Mutating a Minibinder Against an Mrr Domain Protein, One Design at a Time

The target is the restriction endonuclease type IV Mrr domain-containing protein from unclassified Thermoplasmatales, and the binder is a 66-residue minibinder.

Target sequence: MYPFYQESELINPVSEYFKDKGYKVRYEIRIGFCRADIVAFKDEKTTAVELKLRDWKKAIVQAKNYQLGTNYVYIAIPLSRVYNFLRKAEHYIKNEGIGLLIINEKTLKVNKYINAKHSKKQIGNISFDAVNKKMFKPSKYKFL

Starting binder sequence: MLTEQEEAQLEVLSGVAFNMLMKDPGLTRKQVYARLKVMLAFAGFNKDLQRRVYEKGRKAFEKSQQ

Computed backbone of the complex, before any changes:
Amino acid sequence: MYPFYQESELINPVSEYFKDKGYKVRYEIRIGFCRADIVAFKDEKTTAVELKLRDWKKAIVQAKNYQLGTNYVYIAIPLSRVYNFLRKAEHYIKNEGIGLLIINEKTLKVNKYINAKHSKKQIGNISFDAVNKKMFKPSKYKFL
Amino acid sequence: MLTEQEEAQLEVLSGVAFNMLMKDPGLTRKQVYARLKVMLAFAGFNKDLQRRVYEKGRKAFEKSQQ
């Protein structure tokens, strides 16, 4: 099994997961004072995704911020990191209504391990039309 | 019959078991369960699903050694 070295390597598997489900995806979208790595749009539903290899506490802080601006929020981590992440973080992310996506590094399959709950603390909802100008992918995400 | 969510959780947990066996081939079934205990409990897996997690991970490990 080949571990991911950079968070950017998670972009394509997660993007394809949402696209295969009929979502349109956008990258590096400002929500509050943070930038979500991915926001997926389907109809009026919005989902923010934070990609993470390490630092589960930072991932939770960022995900809680995104809950202010999207209906659903997921953290996405590779399968090789799941044991350590869940041992420390699982009940925290469930209690916050944050979901968890797991990427298999070998097969690139994405599994939804924890369903996100609809955010009860939104102060707005990211609009697909408002973010259309940011459709091109930054160079750091282009090939992964 | 498993729900879609249970199937996703089984796939992930079986993958974790597989990775444990790849890293430490000498782990017994009991040792793998002990390491997964908290995750299996949070998933709400009964004994049947817990057995399926291990068996699927073990089978994949054995296939990888062929």
């Amino acid at each position: 099994m080949y571990p991911f070295y950079q968070e950017s390597e998670l972009i394509n598997p997660v993007s394809e997961y949402f696209k295969d489900k009929g979502y349109k995806v956008r990258y590096e979208i400002r929500i509050g004072f943070c930038r979500a790595d991915i926001v997926a749009f389907k109809d009026e539903k919005t989902t923010a995704v934070e990609l993470k290899l390490r630092d589960w506490k930072k991932a939770i802080v960022q995900a809680k911020n995104y809950q202010l601006g999207t209906n659903y929020v997921y953290i996405a981590i590779p399968l090789s990191r799941v044991y350590n992440f869940l041992r420390k973080a699982e009940h925290y992310i469930k209690n916050e209504g944050i979901g968890l996506l797991i990427i298999n590094e070998k097969t690139l399959k994405v599994n939804k391990y924890i369903n996100a709950k609809h955010s009860k603390k939104q102060i707005g909802n990211i609009s697909f039309d408002a973010v259309n100008k940011k459709m091109f992918k930054p160079s750091k995400y282009k090939f992964l | 019959m498993l729900t879609e969510q249970e199937e996703a959780q089984l796939e992930v947990l079986s993958g974790v078991a597989f990775n444990m066996l790849m890293k430490d081939p000498g782990l017994t079934r009991k040792q793998v369960y002990a390491r997964l205990k908290v995750m299996l409990a949070f998933a709400g897996f009964n004994k049947d699903l817990q057995r399926r997690v291990y068996e699927k991970g073990r089978k994949a490990f054995e296939k990888s050694q062929q």

No binding was measured for any of these designs; the structures and the effects described are all output of a structure prediction model.

I'm planning to introduce Q5E/Q9G into the starting design, which serves as the first reference. What happens to binding? Predicted binding decreases. Both positions are on the binder's first helix. In the reference, the Q5 side chain hydrogen-bonds to the backbone of the target's K112 and Y113 and to N115, while Q9 bonds to the backbone of Y113 and rests against that residue. E5 keeps no steady contact, and G9 only grazes Y113. Glycine has no side chain to offer, and the acid at 5 may suit this spot less than the neutral amide, but the two changes came together and can't be separated. The starting design remains the reference.

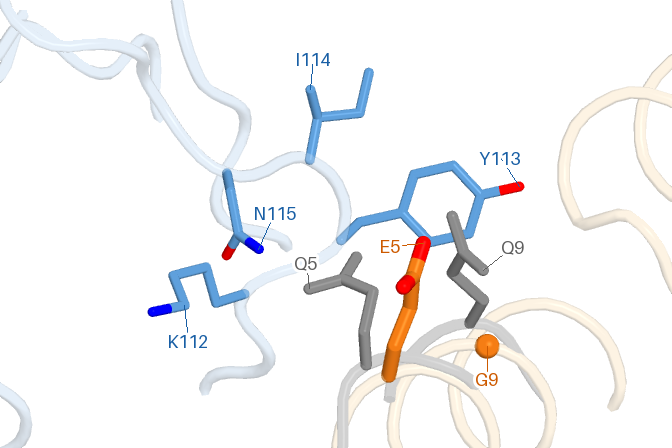
Close-up of Q5E/Q9G, with the old side chains in gray, the new ones in orange and the target's K112, Y113, I114 and N115 in blue. These views use one predicted model apiece and draw its polar contacts as dashes; the text counts only contacts that most of the models share.

Evaluate the effect of M39L on the affinity of the binder for the target. Predicted affinity decreases, and by a large margin. M39 is on the binder's second helix, where it lies against the target's Y83 and L86. With leucine there, the model can't place the binder dependably, so no new contacts can be read. Both side chains are hydrophobic and similar in size, so the contacts offer no clear reason for so big a drop. M39 stays.

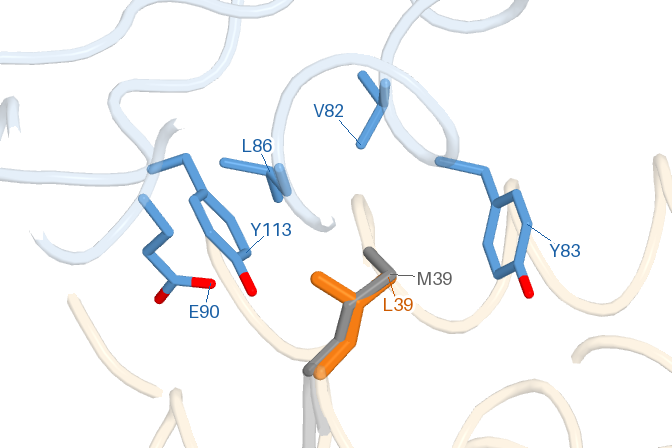
Close-up of M39L, laid onto the earlier design's pose, with the target's V82, Y83, L86, E90 and Y113.

Which better describes the V12L variant: a stronger binder than the reference, or a weaker one? A weaker one, by prediction, and far weaker. V12, on the first helix, nestles against the target's I102, N111 and Y113. Leucine is just as greasy but larger, and the model loses its confident placement of the binder. Perhaps there is little room for the extra bulk. V12 stays.

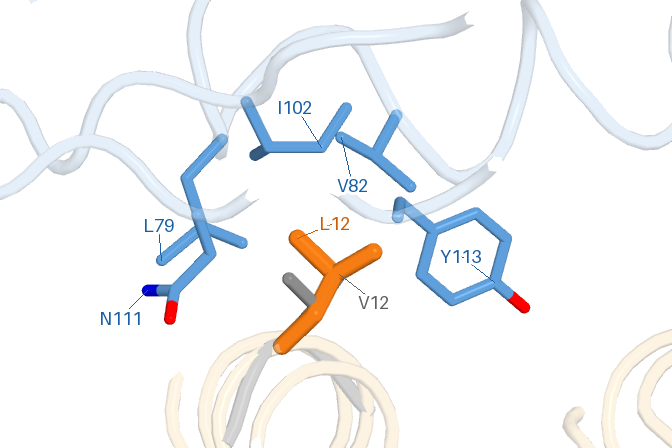
Close-up of V12L, laid onto the earlier design's pose, with the target's L79, V82, I102, N111 and Y113.

Tell me whether the Q5D/L13V variant gains or loses affinity for the target. It is predicted to lose affinity, and a lot of it. D5 holds on to the hydrogen bond with the target's N115 but gives up those that Q5 makes to the backbone of K112 and Y113. L13, also on the first helix, leans on Y113, and the smaller V13 still does. The lost bonds may matter, as aspartate is shorter than glutamine, but valine's reduced bulk could contribute too. Neither mutation is kept.

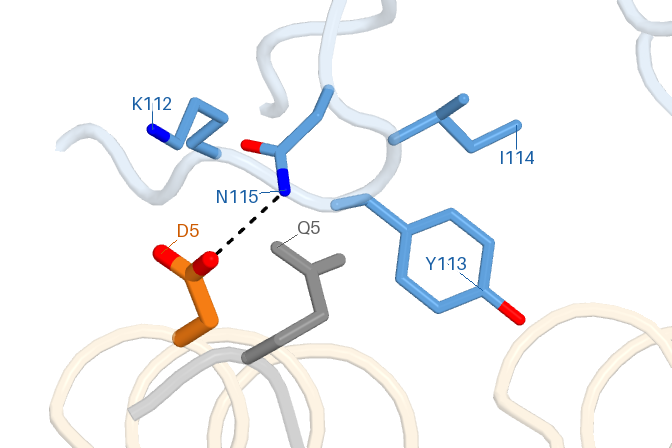
Close-up of Q5D, from the Q5D/L13V design, with the target's K112, Y113, I114 and N115.

Would you be able to tell me whether E11Q/M39R damages the interface between this binder and the target? Yes, binding likely suffers, with a large predicted loss. In the reference, E11 on the first helix sits against the target's N111, and M39 on the second covers Y83 and L86. Neither replacement gets a trustworthy position. Arginine brings a positive charge to a place where methionine made hydrophobic contact, a plausible source of trouble, though E11Q also removes a negative charge and may share the blame. The reference is still the starting design.

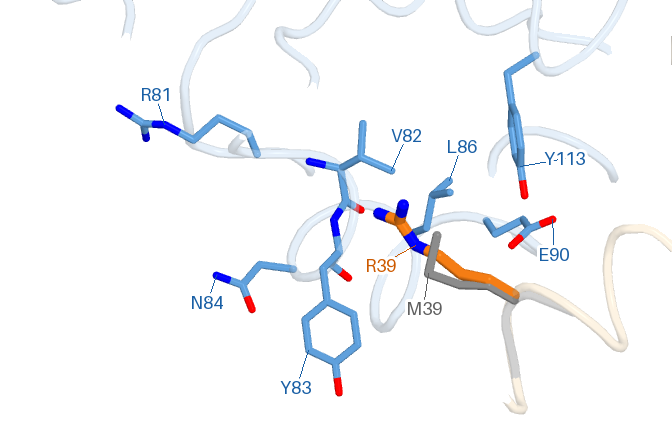
Close-up of M39R, from the E11Q/M39R design, laid onto the earlier design's pose, with the target's R81, V82, Y83, N84, L86, E90 and Y113.

Can you please tell me, is the Q31E/F42D variant better, worse, or the same as the reference for binding the target? Better, according to the prediction. Both positions are on the second helix. Residue 31 has no steady target contact before or after. F42 lies against the target's E90, and D42 still touches it, even though two negative charges now sit close together. Elsewhere, the binder's V12 picks up a contact with V82. The like charges would argue against a gain, so the contacts don't really explain this one, and the pair can't be split. Both mutations are carried forward into a new reference.

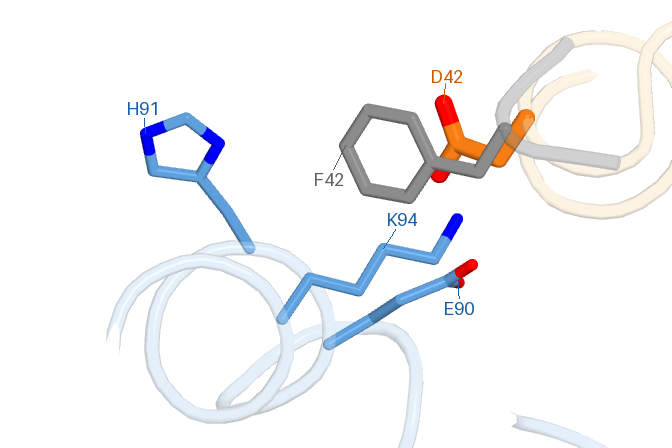
Close-up of F42D, from the Q31E/F42D design, with the target's E90, H91 and K94.

I'm planning to introduce E11D. What happens to binding? Binding is predicted to decrease sharply. E11 touches the target's N111 in the reference. Aspartate carries the same negative charge on a shorter side chain, yet the model no longer finds a placement it trusts. Since charge is preserved, the likelier issue is reach. E11 stays, and the reference keeps E31 and D42.

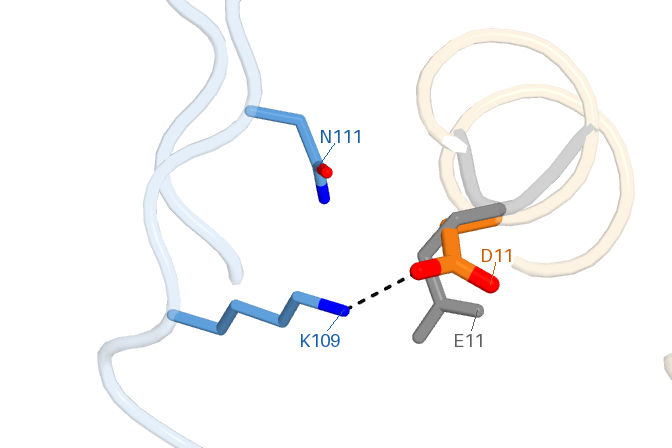
Close-up of E11D, with the target's K109 and N111.

Evaluate the effect of L13G/G15L on the affinity of the binder for the target. Predicted affinity decreases, again by a wide margin. The first mutation strips away the leucine that rests on the target's Y113; the second puts a bulky side chain where G15 had only a glancing contact with L79. The model has no confidence in where either new residue goes. Losing a hydrophobic contact and adding bulk could each do harm, and this design can't say which counts more. Both are dropped.

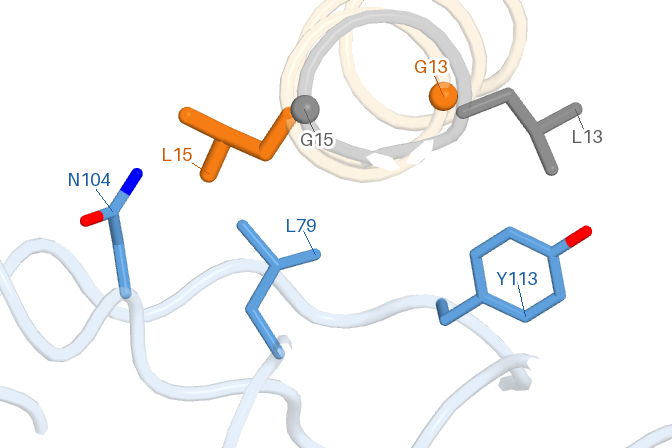
Close-up of L13G/G15L, laid onto the earlier design's pose, with the target's L79, N104 and Y113.

Which better describes the Q9R/N19D variant: a stronger binder than the reference, or a weaker one? A weaker one, the prediction says. R9 preserves what Q9 does, bonding to the backbone of the target's Y113 and lying against it, but its positive charge comes close to the target's K94. That repulsion is a reasonable suspect. N19, further along the first helix, only skims M1, L79 and S80, and D19 skims L79 and S80. The binder's D42 also loses its contact with E90. The reference doesn't change.

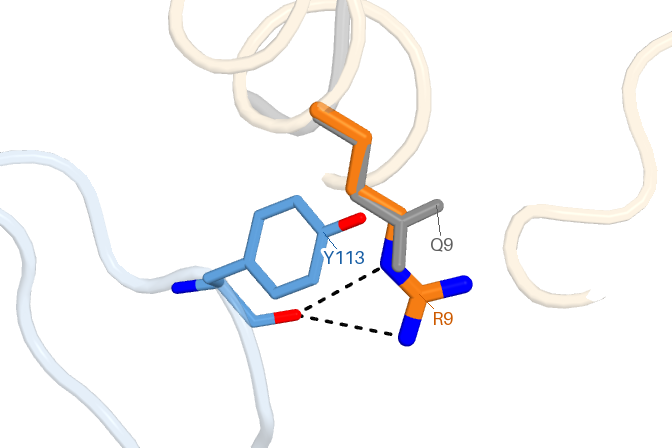
Close-up of Q9R, from the Q9R/N19D design, with the target's Y113.

Tell me whether the L13F variant gains or loses affinity for the target. It is predicted to lose a great deal of affinity. L13 rests against the target's Y113, and one might hope that a second aromatic ring would do well there. Instead, the model gives no reliable position for F13. Phenylalanine is larger than leucine, so it may simply be too big for this spot. L13 stays.

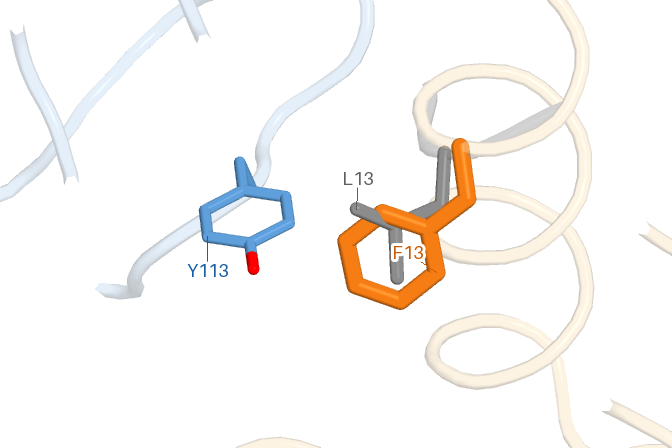
Close-up of L13F, with the target's Y113.

Would you be able to tell me whether A8S damages the interface between this binder and the target? No, binding likely holds, with the prediction about level with the reference. A8, on the first helix, sits against the target's N111. The polar S8 hydrogen-bonds to N111 and to the backbone of K112. Meanwhile, the binder's Q5 loses its bond to N115, and V12 loses its contact with V82. Gains and losses may roughly cancel. The reference keeps A8.

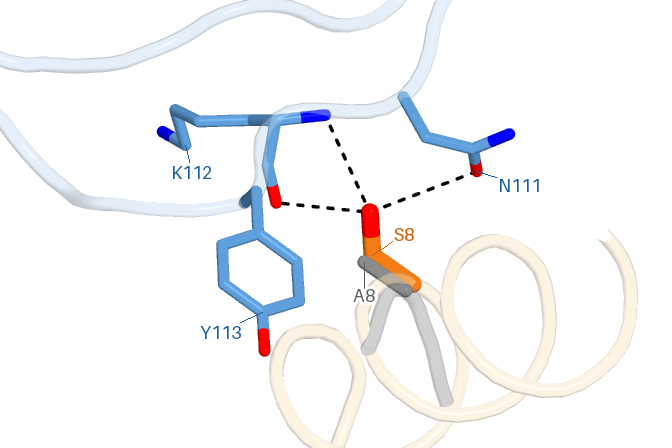
Close-up of A8S, with the target's N111, K112 and Y113.

Can you please tell me, is the A8D/N19D variant better, worse, or the same as the reference for binding the target? About the same, as predicted. D8 hydrogen-bonds to the target's N111 and touches both N111 and K112, so a polar residue again finds partners here without improving the result. D19 makes only the same slight contacts with L79 and S80 as before. N19D is thus tolerated in this pairing, a hint, though not proof, that Q9R was the costlier half of the earlier Q9R/N19D design. Neither mutation is adopted.

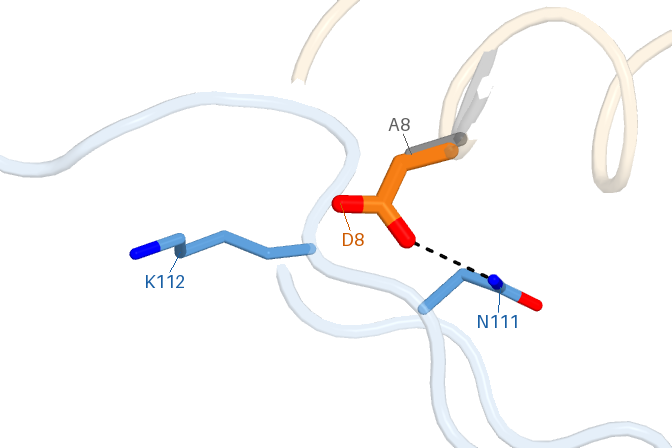
Close-up of A8D, from the A8D/N19D design, with the target's N111 and K112.

I'm planning to introduce M39L, this time into the reference that carries E31 and D42. What happens to binding? Predicted binding increases. L39 touches the target's Y83 and L86, just as M39 does, so the contact list doesn't account for the gain. What differs from the first attempt is the background: the same mutation fared far worse beside Q31 and F42. The neighboring changes may matter, but how they do so isn't visible here. L39 joins E31 and D42 in the new reference.

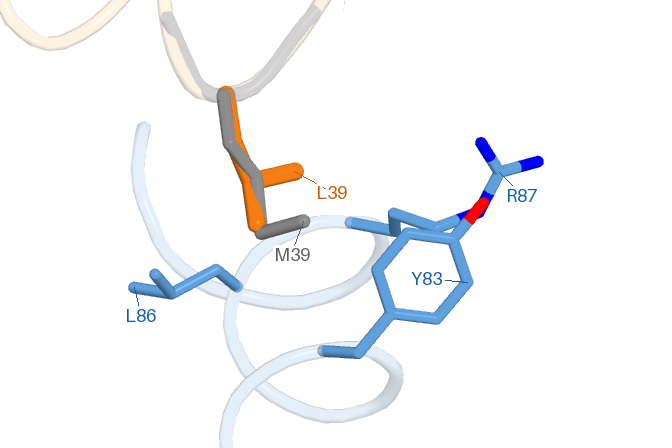
Close-up of M39L in the later background, with the target's Y83, L86 and R87.

Evaluate the effect of F18Y on the affinity of the binder for the target. There is no discernible effect on predicted affinity. F18 is on the first helix but has no steady target contact in this reference. Tyrosine adds a hydroxyl to the ring and comes just within reach of the target's K106, too lightly to count for much. F18 is retained.

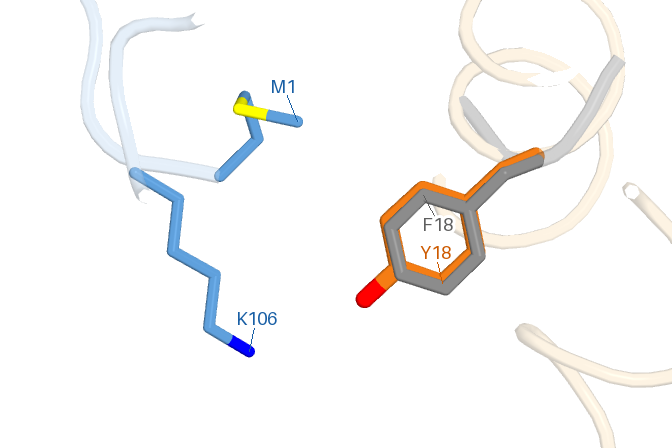
Close-up of F18Y, with the target's M1 and K106.

Which better describes the K63E variant: a stronger binder than the reference, or a weaker one? Neither; it is predicted to bind equivalently. Residue 63 is on the third helix and has no steady contact with the target, whether lysine or glutamate. Even a full reversal of charge seems to pass unnoticed, presumably because the target is too far away to feel it. K63 remains.

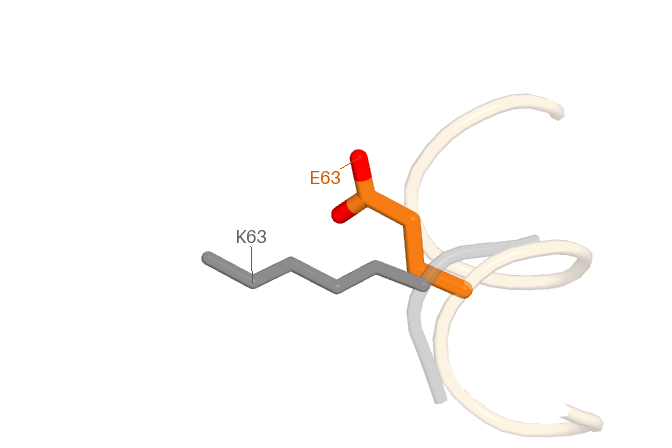
Close-up of K63E, with no target residue close enough to be drawn.

Tell me whether the G44S variant gains or loses affinity for the target. It is predicted to lose affinity, and heavily. This may surprise, since residue 44 is in a loop and touches nothing on the target either way. The damage shows elsewhere in the binder: Q9 loses its bond to the backbone of Y113, E11 its salt bridge with K109, and R35 the hydrogen bond its backbone makes to Y83. V38 gains a contact with R87, which doesn't make up for it. Serine adds a side chain where glycine has none, and that may disturb how the helices are held. G44 stays.

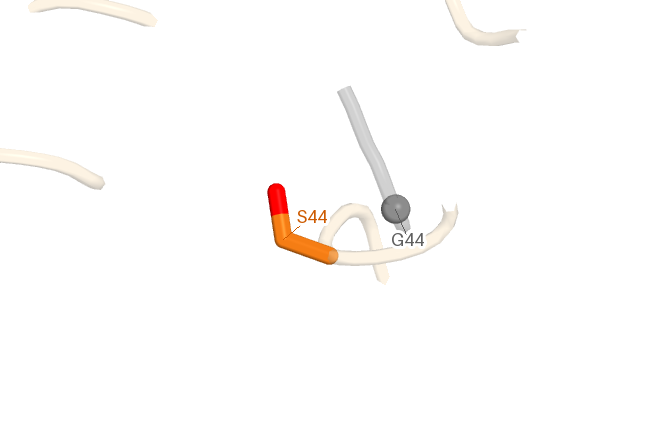
Close-up of G44S, with no target residue close enough to be drawn.

Would you be able to tell me whether Q9D/G15E damages the interface between this binder and the target? Yes, binding likely suffers, and the predicted loss is large. Q9 bonds to the backbone of the target's Y113 and lies against it; G15 barely meets L79. Neither D9 nor E15 gets a placement the model trusts. Aspartate is shorter than glutamine and charged, while glutamate puts size and charge where there was no side chain, so either could be at fault. The reference stands.

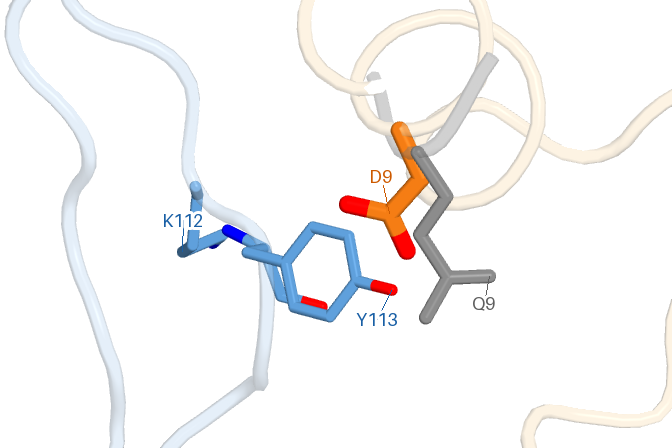
Close-up of Q9D, from the Q9D/G15E design, laid onto the earlier design's pose, with the target's K112 and Y113.

The overall best is therefore the starting design plus Q31E, F42D and M39L, and it is predicted to bind far better than the start.

Final binder sequence: MLTEQEEAQLEVLSGVAFNMLMKDPGLTRKEVYARLKVLLADAGFNKDLQRRVYEKGRKAFEKSQQ

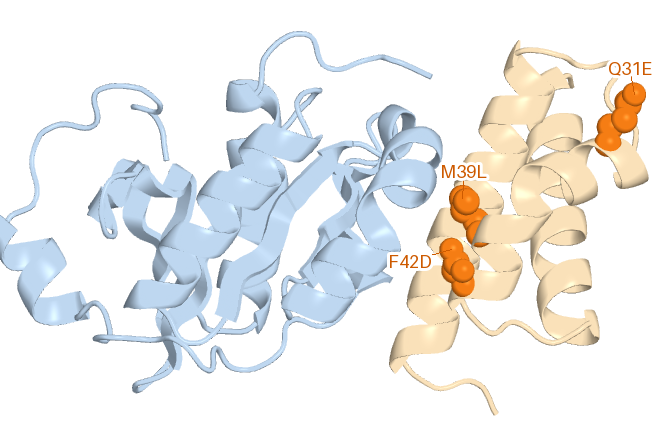
The whole final complex, with the target in pale blue, the binder in pale orange and the side chains that differ from the start as orange spheres.

What does this target want from a binder, as far as the predictions go? They favor a first helix that pairs hydrophobic contact with hydrogen bonding along the target's strand residues K109 to Y113. V12 and L13 supply the hydrophobic part. Leucine at 12 and phenylalanine at 13 each fail alone, so extra bulk looks unwelcome, and the designs with valine or glycine at 13 also do worse, though other mutations came with them. V16 and M20 cover V82 and Y83 but were never varied.

Around them, neutral glutamines at 5 and 9 reach the backbone of Y113. Every replacement tried at either position came in a losing design, always with a partner, so keeping both is the cautious choice. At 11, glutamate is favored: in the final design it forms a salt bridge with K109, and shortening it to aspartate is costly. Position 8 is forgiving, accepting alanine or serine, and aspartate in a pair.

On the second helix, position 39 needs a hydrophobic side chain against Y83 and L86. Leucine is favored only alongside E31 and D42, and arginine appeared in a failed pair. D42 belongs to a winning pair despite sitting near E90, and in the final design its backbone hydrogen-bonds to K94; how much credit it deserves is unsettled.

Finally, avoid filling the glycines. G44S is harmful without touching the target, and both designs that replaced G15 fare far worse, though each carried a second mutation. Positions 18 and 63 tolerated the one change tried at each, so they offer freedom but, so far, no predicted gain.